The target is a PilZ domain-containing protein from Desulfobotulus.

Target sequence: MIQTKNPAEKRRFPFRPETRNLIHFTVLGEEGAITMQGMGRTLNISLGGVLLEIHAPVPEGKKVQLSMGMGDDVLDLDAVVAHARPSGKNTIYAGLSFLPMTGPKAKLLSLFIEQFESE

Starting binder sequence: MSEEELIELLEELEELEEKIESVAEDEVEELEDLLEKALEIIEKIFNYKFPGNAKKFFKHVFKKAKSVNAKLFAQFIESFIKILKEEQ

Predicted complex (target, then binder):
Amino acid sequence: MIQTKNPAEKRRFPFRPETRNLIHFTVLGEEGAITMQGMGRTLNISLGGVLLEIHAPVPEGKKVQLSMGMGDDVLDLDAVVAHARPSGKNTIYAGLSFLPMTGPKAKLLSLFIEQFESE
Amino acid sequence: MSEEELIELLEELEELEEKIESVAEDEVEELEDLLEKALEIIEKIFNYKFPGNAKKFFKHVFKKAKSVNAKLFAQFIESFIKILKEEQ
């Protein structure tokens, strides 16, 4: 019997060569100084936020800048770490809430969500 | 590229990460050389694992990751390696 699902029960993860699941993040501290960065995997996403699987703890409440890909397009979003908890593996599940964005950016995010969830 | 060659590149990338973390901040030329070598390896791995799409995404990300500072770039390298290794 083969079970390949992430315990969070969302999308097929991890080891797919699909860039729409990969996200780059930077964590901001005082005066906008970058204090951390890395790559992670998007487990699910909505207009209000994103759940990431990452490899280092991130502090709750800190501002995060995200870069994600949609085909040949790149979407940069601002968010705040709403919660972060161990996954039960050597990774961290981090829930990020998006900060206010422009109407055009929200529309791009909607298209990204449709592609991420398409079948 | 072969899976054997991929493993060798990942090992080389790990060595570069350690060197970048250990180099003093004022050794600018050594850091720039190490960063350039790391980016070349990352690009080779990227082209093997993600052929045919998302070039703009990774170009954008690499530019952002490189522009922070060398020690934070090592964090980027580490996370990239971990994602790739967790296929196994």
């Amino acid at each position: 019997m083969i079970q390949t699902k992430n315990p969070a029960e969302k999308r097929r993860f991890p080891f797919r060569p699909e860039t729409r699941n990969l996200i780059h993040f930077t964590v901001l501290g005082e005066e906008g100084a970058i204090t951390m960065q890395g790559m992670g995997r998007t487990l699910n996403i909505s207009l209000g936020g994103v759940l990431l699987e990452i490899h280092a703890p991130v502090p709750e409440g800190k501002k995060v800048q995200l870069s994600m890909g949609m085909g040949d397009d790149v979407l940069d979003l601002d968010a705040v770490v709403a919660h972060a908890r161990p996954s039960g593996k050597n990774t961290i599940y981090a829930g990020l809430s998006f900060l206010p964005m422009t109407g055009p950016k929200a529309k791009l995010l909607s298209l990204f969500i449709e592609q991420f969830e398409s079948e | 590229m072969s899976e054997e060659e991929l493993i060798e590149l990942l090992e080389e990338l790990e060595e570069l990460e350690e060197k970048i973390e250990s180099v003093a901040e004022d050794e600018v030329e050594e850091l720039e050389d190490l960063l350039e070598k790391a980016l070349e390896i990352i690009e080779k791995i990227f082209n093997y694992k993600f052929p045919g799409n998302a070039k703009k995404f990774f170009k954008h990300v690499f530019k952002k990751a490189k522009s922070v500072n060398a020690k934070l770039f090592a964090q980027f390298i580490e996370s990239f390696i971990k994602i790739l290794k967790e296929e196994q």

All structures and outcomes here are computed predictions, and no binding was measured.

Trial 1 makes F73L, F76K and E86M in the starting binder, which is the parent, or best design so far. For this variant, the predicted strength of binding shrinks. F76, in helix 4, lies against target H24, Q37 and M39. Lysine hydrogen-bonds to Q37 but leaves M39, and methionine at loop position 86 gives up a salt bridge to target R41. F73 had only grazed the target, so the other two changes are likelier causes.

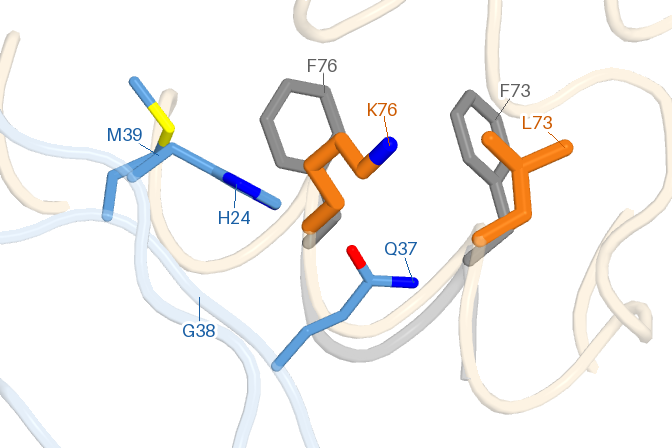
F76K and F73L near target H24, Q37 and M39, with old side chains in gray, new ones in orange and target residues in blue. In every panel, a dashed line is a polar contact in that particular model; the text goes by what most predictions agree on, which may be fewer bonds.

Trial 2 puts F57K and V61N into helix 3, and predicted affinity falls sharply. F57 spreads its ring over target L22, M39, M68 and G69, whereas lysine reaches only G69. N61 still meets target H24, as valine did. A charged side chain is probably a poor cover for this nonpolar patch.

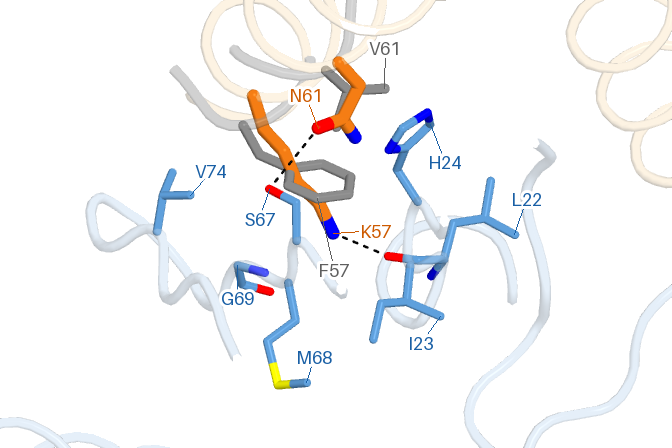
F57K and V61N with target L22, H24, M68 and G69.

Trial 3 combines N53Y, V61D and L72Q, which greatly reduce predicted binding. Y53, in a loop, gains contact with target L22 while binder F57 loses it. D61 trades packing on target H24 for a hydrogen bond to S67, and Q72, in helix 4, keeps target I34 but leaves T35. The new hydrogen bonds may not repay the lost packing and the cost of taking polar groups out of water.

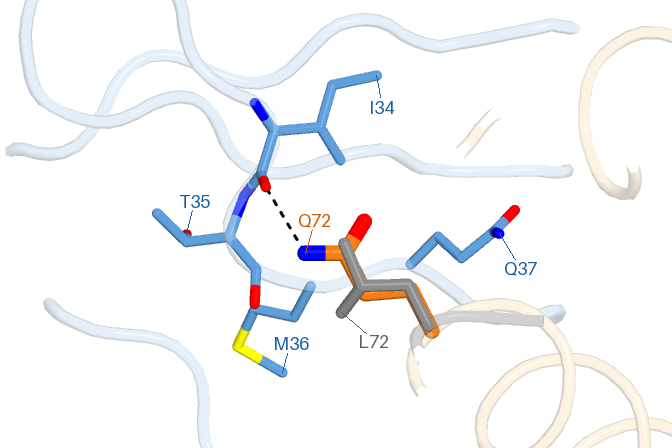
L72Q beside target I34 to Q37.

When trial 4 introduces F57L and A65I into helix 3, the modelled complex is weaker. Leucine is still nonpolar, but it shifts toward target S67 and V74 and misses L22, M39 and G69, suggesting that size and shape also matter here. I65 loses the hydrogen bond from the alanine backbone to target Q37, so either change could contribute.

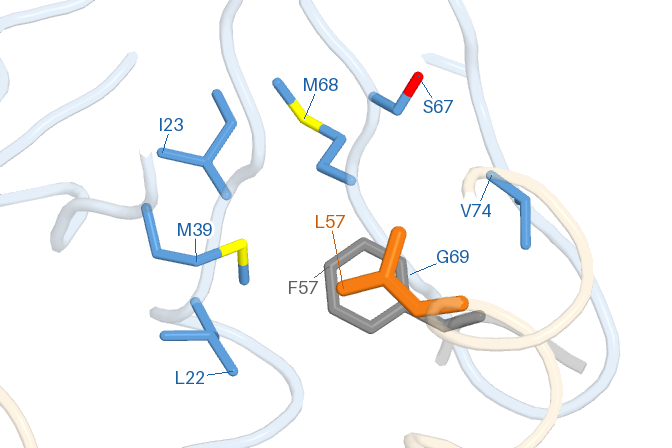
F57L among target L22, M39, M68, G69 and V74.

If L72T, E86S and E87Q are introduced, as in trial 5, predicted binding stays about the same. T72 leaves target I34 and T35 but packs against Q37 and keeps its backbone hydrogen bond there. S86 drops the links to target R41 and H55, while Q87 only brushes the surface. The salt bridge from position 86 appears dispensable, and the parent is retained.

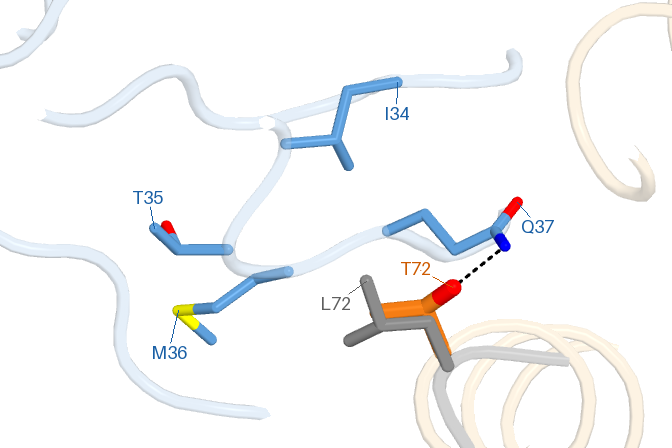
L72T alongside target I34, T35 and Q37.

With L72E and E86R in place in trial 6, the target is predicted to be engaged less well than by the parent. R86 pairs with target E53 but brings positive charge close to R41 and K89, and the backbone hydrogen bond from binder I83 to R41 disappears. E72 loses contact with target I34. Repulsion and poorer packing are both plausible costs.

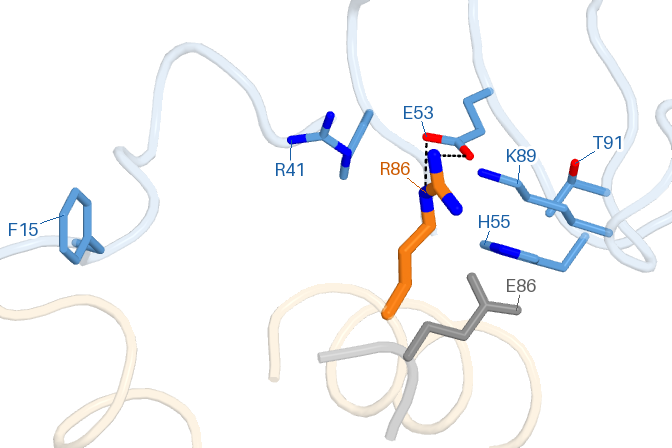
E86R near target R41, E53 and K89.

For the F76Y and E87R variant of trial 7, the predicted strength of binding shrinks greatly. The complex cannot be placed reliably, so there are no new contacts to read. The tyrosine hydroxyl might fit badly where F76 meets target H24, Q37 and M39, or R87 might repel target R41, but both ideas are conjecture.

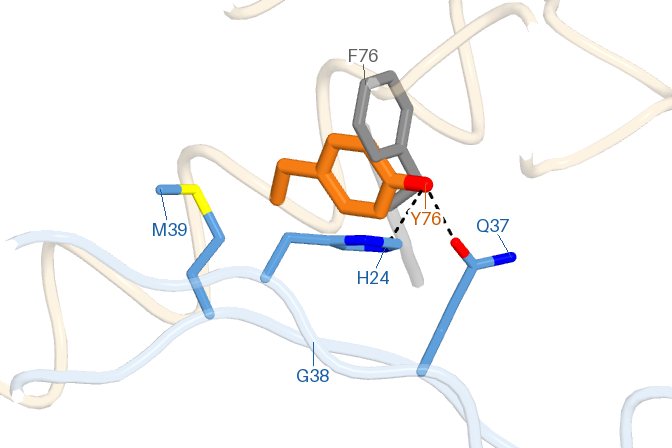
F76Y with target H24, Q37, G38 and M39.

Trial 8 puts V68T and E87D into the binder's loops, and predicted affinity rises. Threonine resembles valine in shape, keeping the contact with target I34 while its hydroxyl bonds to Q37. The shorter acid at 87 forms a salt bridge with target R41, where glutamate had no lasting contact. Either gain may offset the lost salt bridge between binder K64 and target D76. Both changes pass into the new parent.

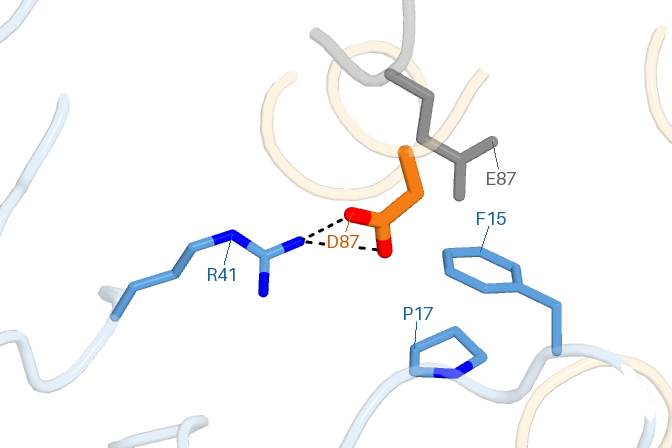
E87D near target F15, P17 and R41.

In trial 9, A65Q and S79I sharply reduce predicted binding. S79, in helix 4, sits against target G38 and hydrogen-bonds to the M39 backbone. Isoleucine is bulkier and has no hydroxyl to make that bond. Q65 bonds to target Q37, but the binder shifts and its T68 and Q75 lose their own bonds to that residue. The larger side chains probably crowd a close approach to this target strand.

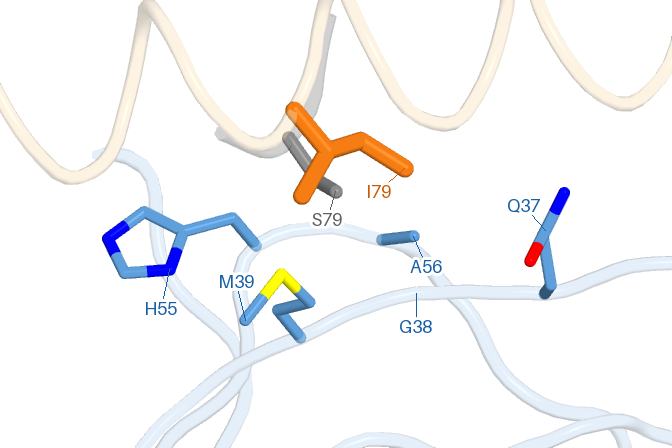
S79I against target Q37, G38 and M39.

When trial 10 introduces T68G, I83L and L84V, the modelled complex is tighter. L83, in helix 4, keeps isoleucine's packing on target L22, M39 and G40 and extends it to R41 and H55, though a backbone hydrogen bond to R41 is lost. Neither G68 nor V84 has a lasting target contact. Elsewhere, binder F46 reaches target L22, F57 reaches V74, and K64 regains its salt bridge to D76. Better seating of the helices may explain the gain, which cannot be assigned to one change. This design becomes the parent.

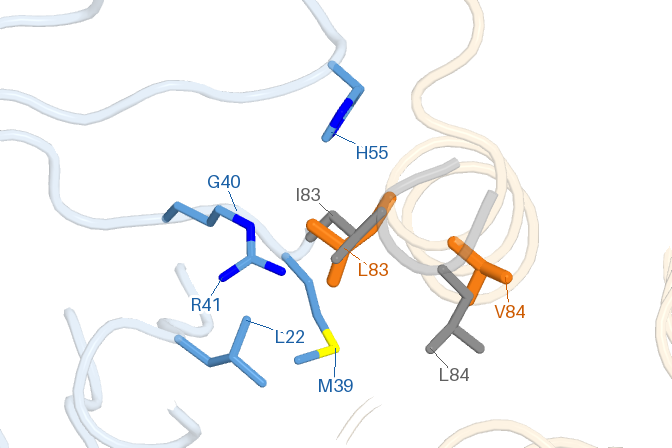
I83L and L84V near target L22, M39, R41 and H55.

If K56R, F57L and K82N are introduced, as in trial 11, binding is expected to weaken. Leucine keeps target G69 and V74 but gives up L22, I23, M39 and M68. R56, just before it in helix 3, only skims target D72, while N82 still rests on target H55. The retreat from the nonpolar patch echoes trial 4 and is the likeliest cause.

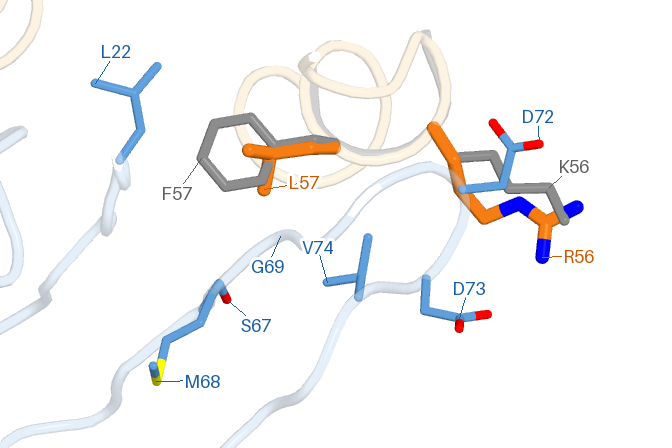
F57L and K56R with target L22, M68, D72 and V74.

With E43L, V61A and L72T in place in trial 12, the target is predicted to be engaged about as well as by the parent. Position 43, in helix 2, makes no lasting contact either way. Alanine at 61 still touches target H24, so a smaller nonpolar group seems sufficient. T72 gives up target M36 but adds packing and a hydrogen bond at Q37. None of these changes is kept.

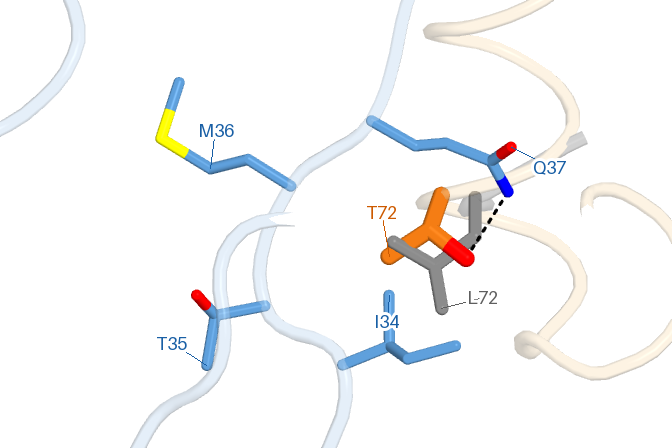
L72T next to target I34, T35, M36 and Q37.

For the L72N and S79W variant of trial 13, the predicted strength of binding shrinks markedly. Tryptophan touches more of the target, including F25 and A56, but forfeits serine's hydrogen bond to the M39 backbone. Binder F57 and L83 also lose some packing, as though the large ring wedges the surfaces apart. N72 adds hydrogen bonds to target I34 and Q37, and its share in the result is unknown.

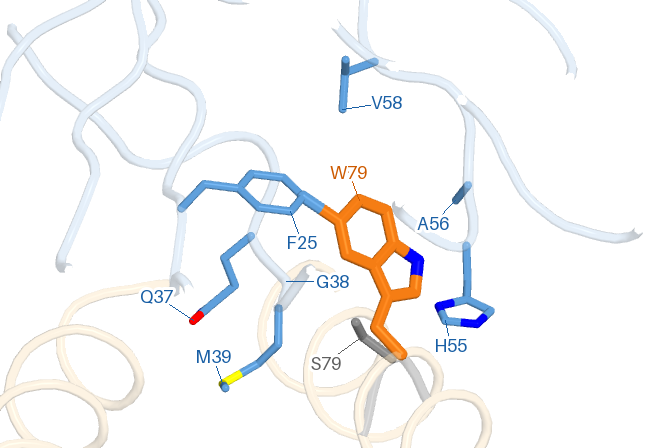
S79W among target F25, G38, M39 and A56.

Trial 14 puts K55Q, K56R and L72V into the binder, and predicted affinity holds. Valine covers the same target stretch as leucine, I34 to M36, and also touches Q37. In helix 3, Q55 and R56 hydrogen-bond to target D72, and R56 forms a salt bridge with D73. These loop contacts bring no net gain, perhaps because water competes for them. The parent stays.

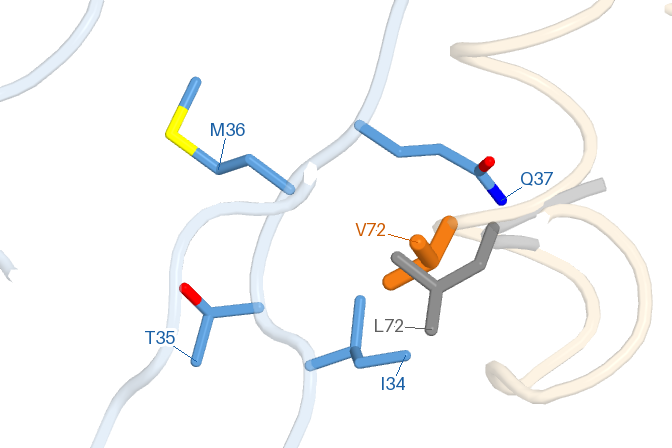
L72V along target I34 to Q37.

Trial 15 brings together P51E, F73Y and Q75E, which greatly reduce predicted binding. Q75, in helix 4, hydrogen-bonds to the backbone of target Q37. Glutamate lacks the amide donor and loses that bond. E51 gains contacts with target R16 and T19 but removes a proline that may brace the binder's loop. Y73 remains marginal, so suspicion falls on the two glutamates.

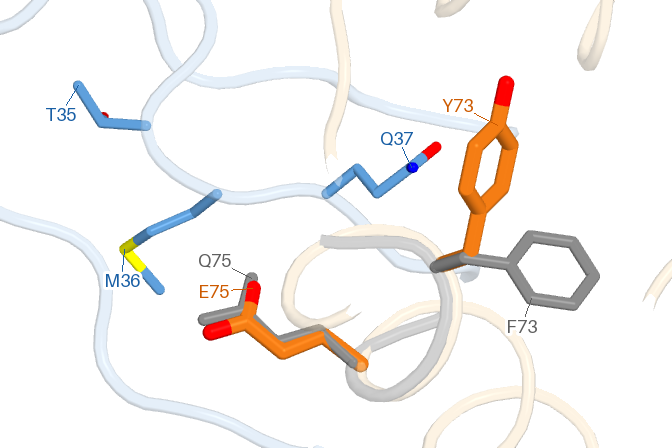
Q75E and F73Y near target T35, M36 and Q37.

When trial 16 introduces F73L, F76S and E86W, the modelled complex is far weaker. Serine hydrogen-bonds to target H24 and Q37 but cannot replace the packing of the F76 ring, while L73 stays peripheral. W86 finds a broad new surface that includes target R41, E53 and H55. The binder shifts, however, and its A65 and L72 lose their backbone bonds to Q37. Losing one ring and adding another elsewhere may pull it out of register.

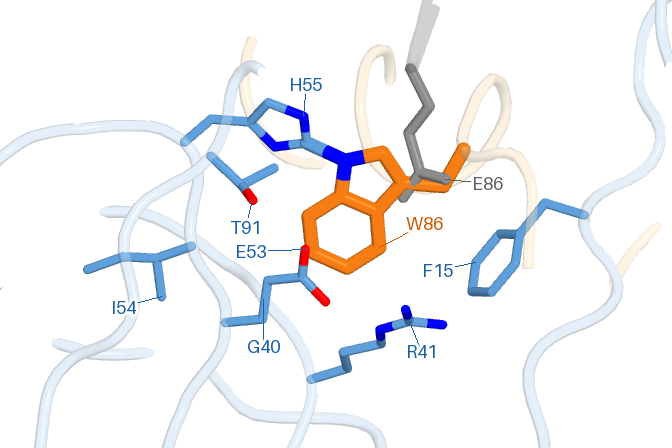
W86, from E86W, with target R41, E53, H55 and T91.

If F50I and L72M are introduced, as in trial 17, binding is expected to weaken greatly. At loop position 50, isoleucine keeps target T19 but no longer reaches L22. Methionine at 72 keeps I34 and T35 but leaves M36. Less packing fits the direction of the result, but these modest losses do not explain its size.

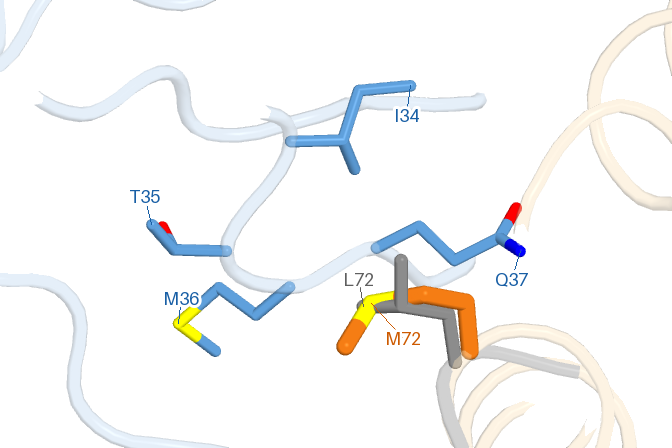
L72M beside target I34, T35 and M36.

With H60P and F73K in place in trial 18, the target is predicted to be engaged worse than by the parent. H60 hydrogen-bonds to target S67 and D76 and lies against V74. Proline loses all of this and may distort helix 3, where A65 also loses its bond to target Q37. K73, like phenylalanine, hardly meets the target.

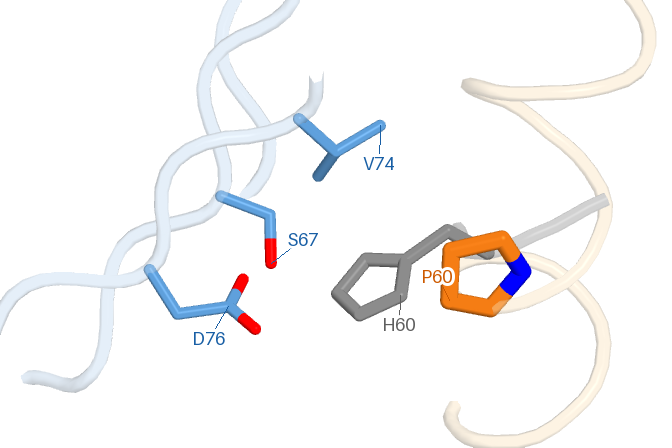
H60P opposite target S67, V74 and D76.

For the F73Y and Q88E variant of trial 19, the predicted strength of binding persists. Either ring at 73 only grazes target Q37, and terminal position 88 has no lasting contact. This supports the view that F73Y contributed little to the loss in trial 15. The parent is unchanged.

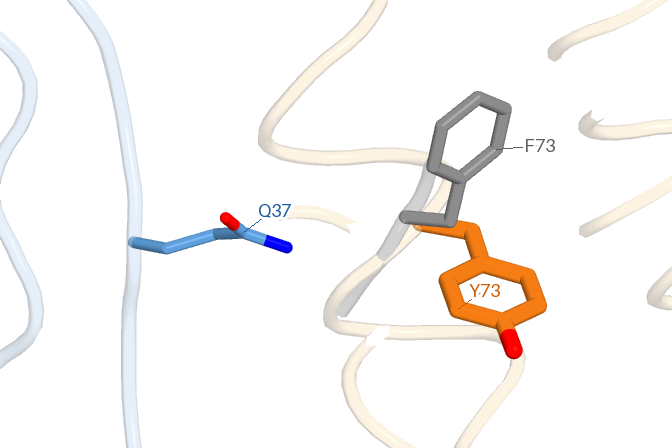
F73Y near target Q37.

The best design is the one from trial 10, which differs from the start by V68G, I83L, L84V and E87D. Its interface is confidently modelled and its predicted binding is far stronger, although the D87 salt bridge of trial 8 is no longer among its steady contacts.

Final binder sequence: MSEEELIELLEELEELEEKIESVAEDEVEELEDLLEKALEIIEKIFNYKFPGNAKKFFKHVFKKAKSGNAKLFAQFIESFIKLVKEDQ

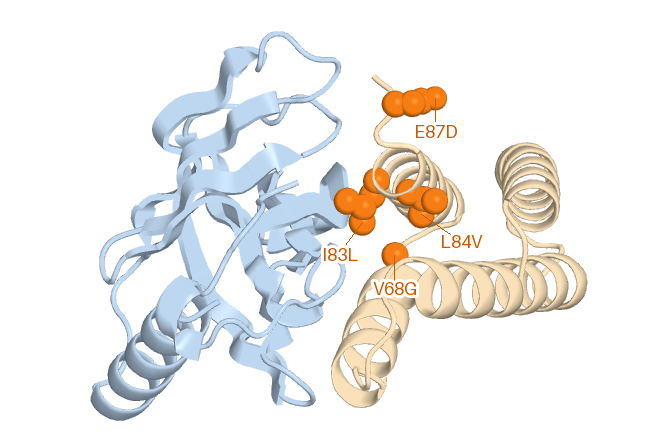
The final complex, with the target in pale blue, the binder in pale orange and side chains that differ from the start as orange spheres.

Since every trial combines changes, the preferences at single positions are inferences. The predictions favor nonpolar cover for the target surface around L22, H24, M39 and M68, supplied by phenylalanines at binder positions 50, 57 and 76 and leucine at 83, with valine or alanine at 61. Along the target strand from I34 to M39, they favor a close fit: alanine at binder position 65, serine at 79 and glutamine at 75, the last two bonding to the target backbone. Position 72 accepts leucine, valine or threonine. Binder H60 and K64 provide polar partners for target S67 and D76.

The predictions disfavor replacing the interface phenylalanines, adding bulk at 65 or 79, and placing proline in helix 3 or positive charge near target R41. Extra contacts at the edges appear to be worth little if they disturb the central packing or the hydrogen bonds to target Q37 and M39.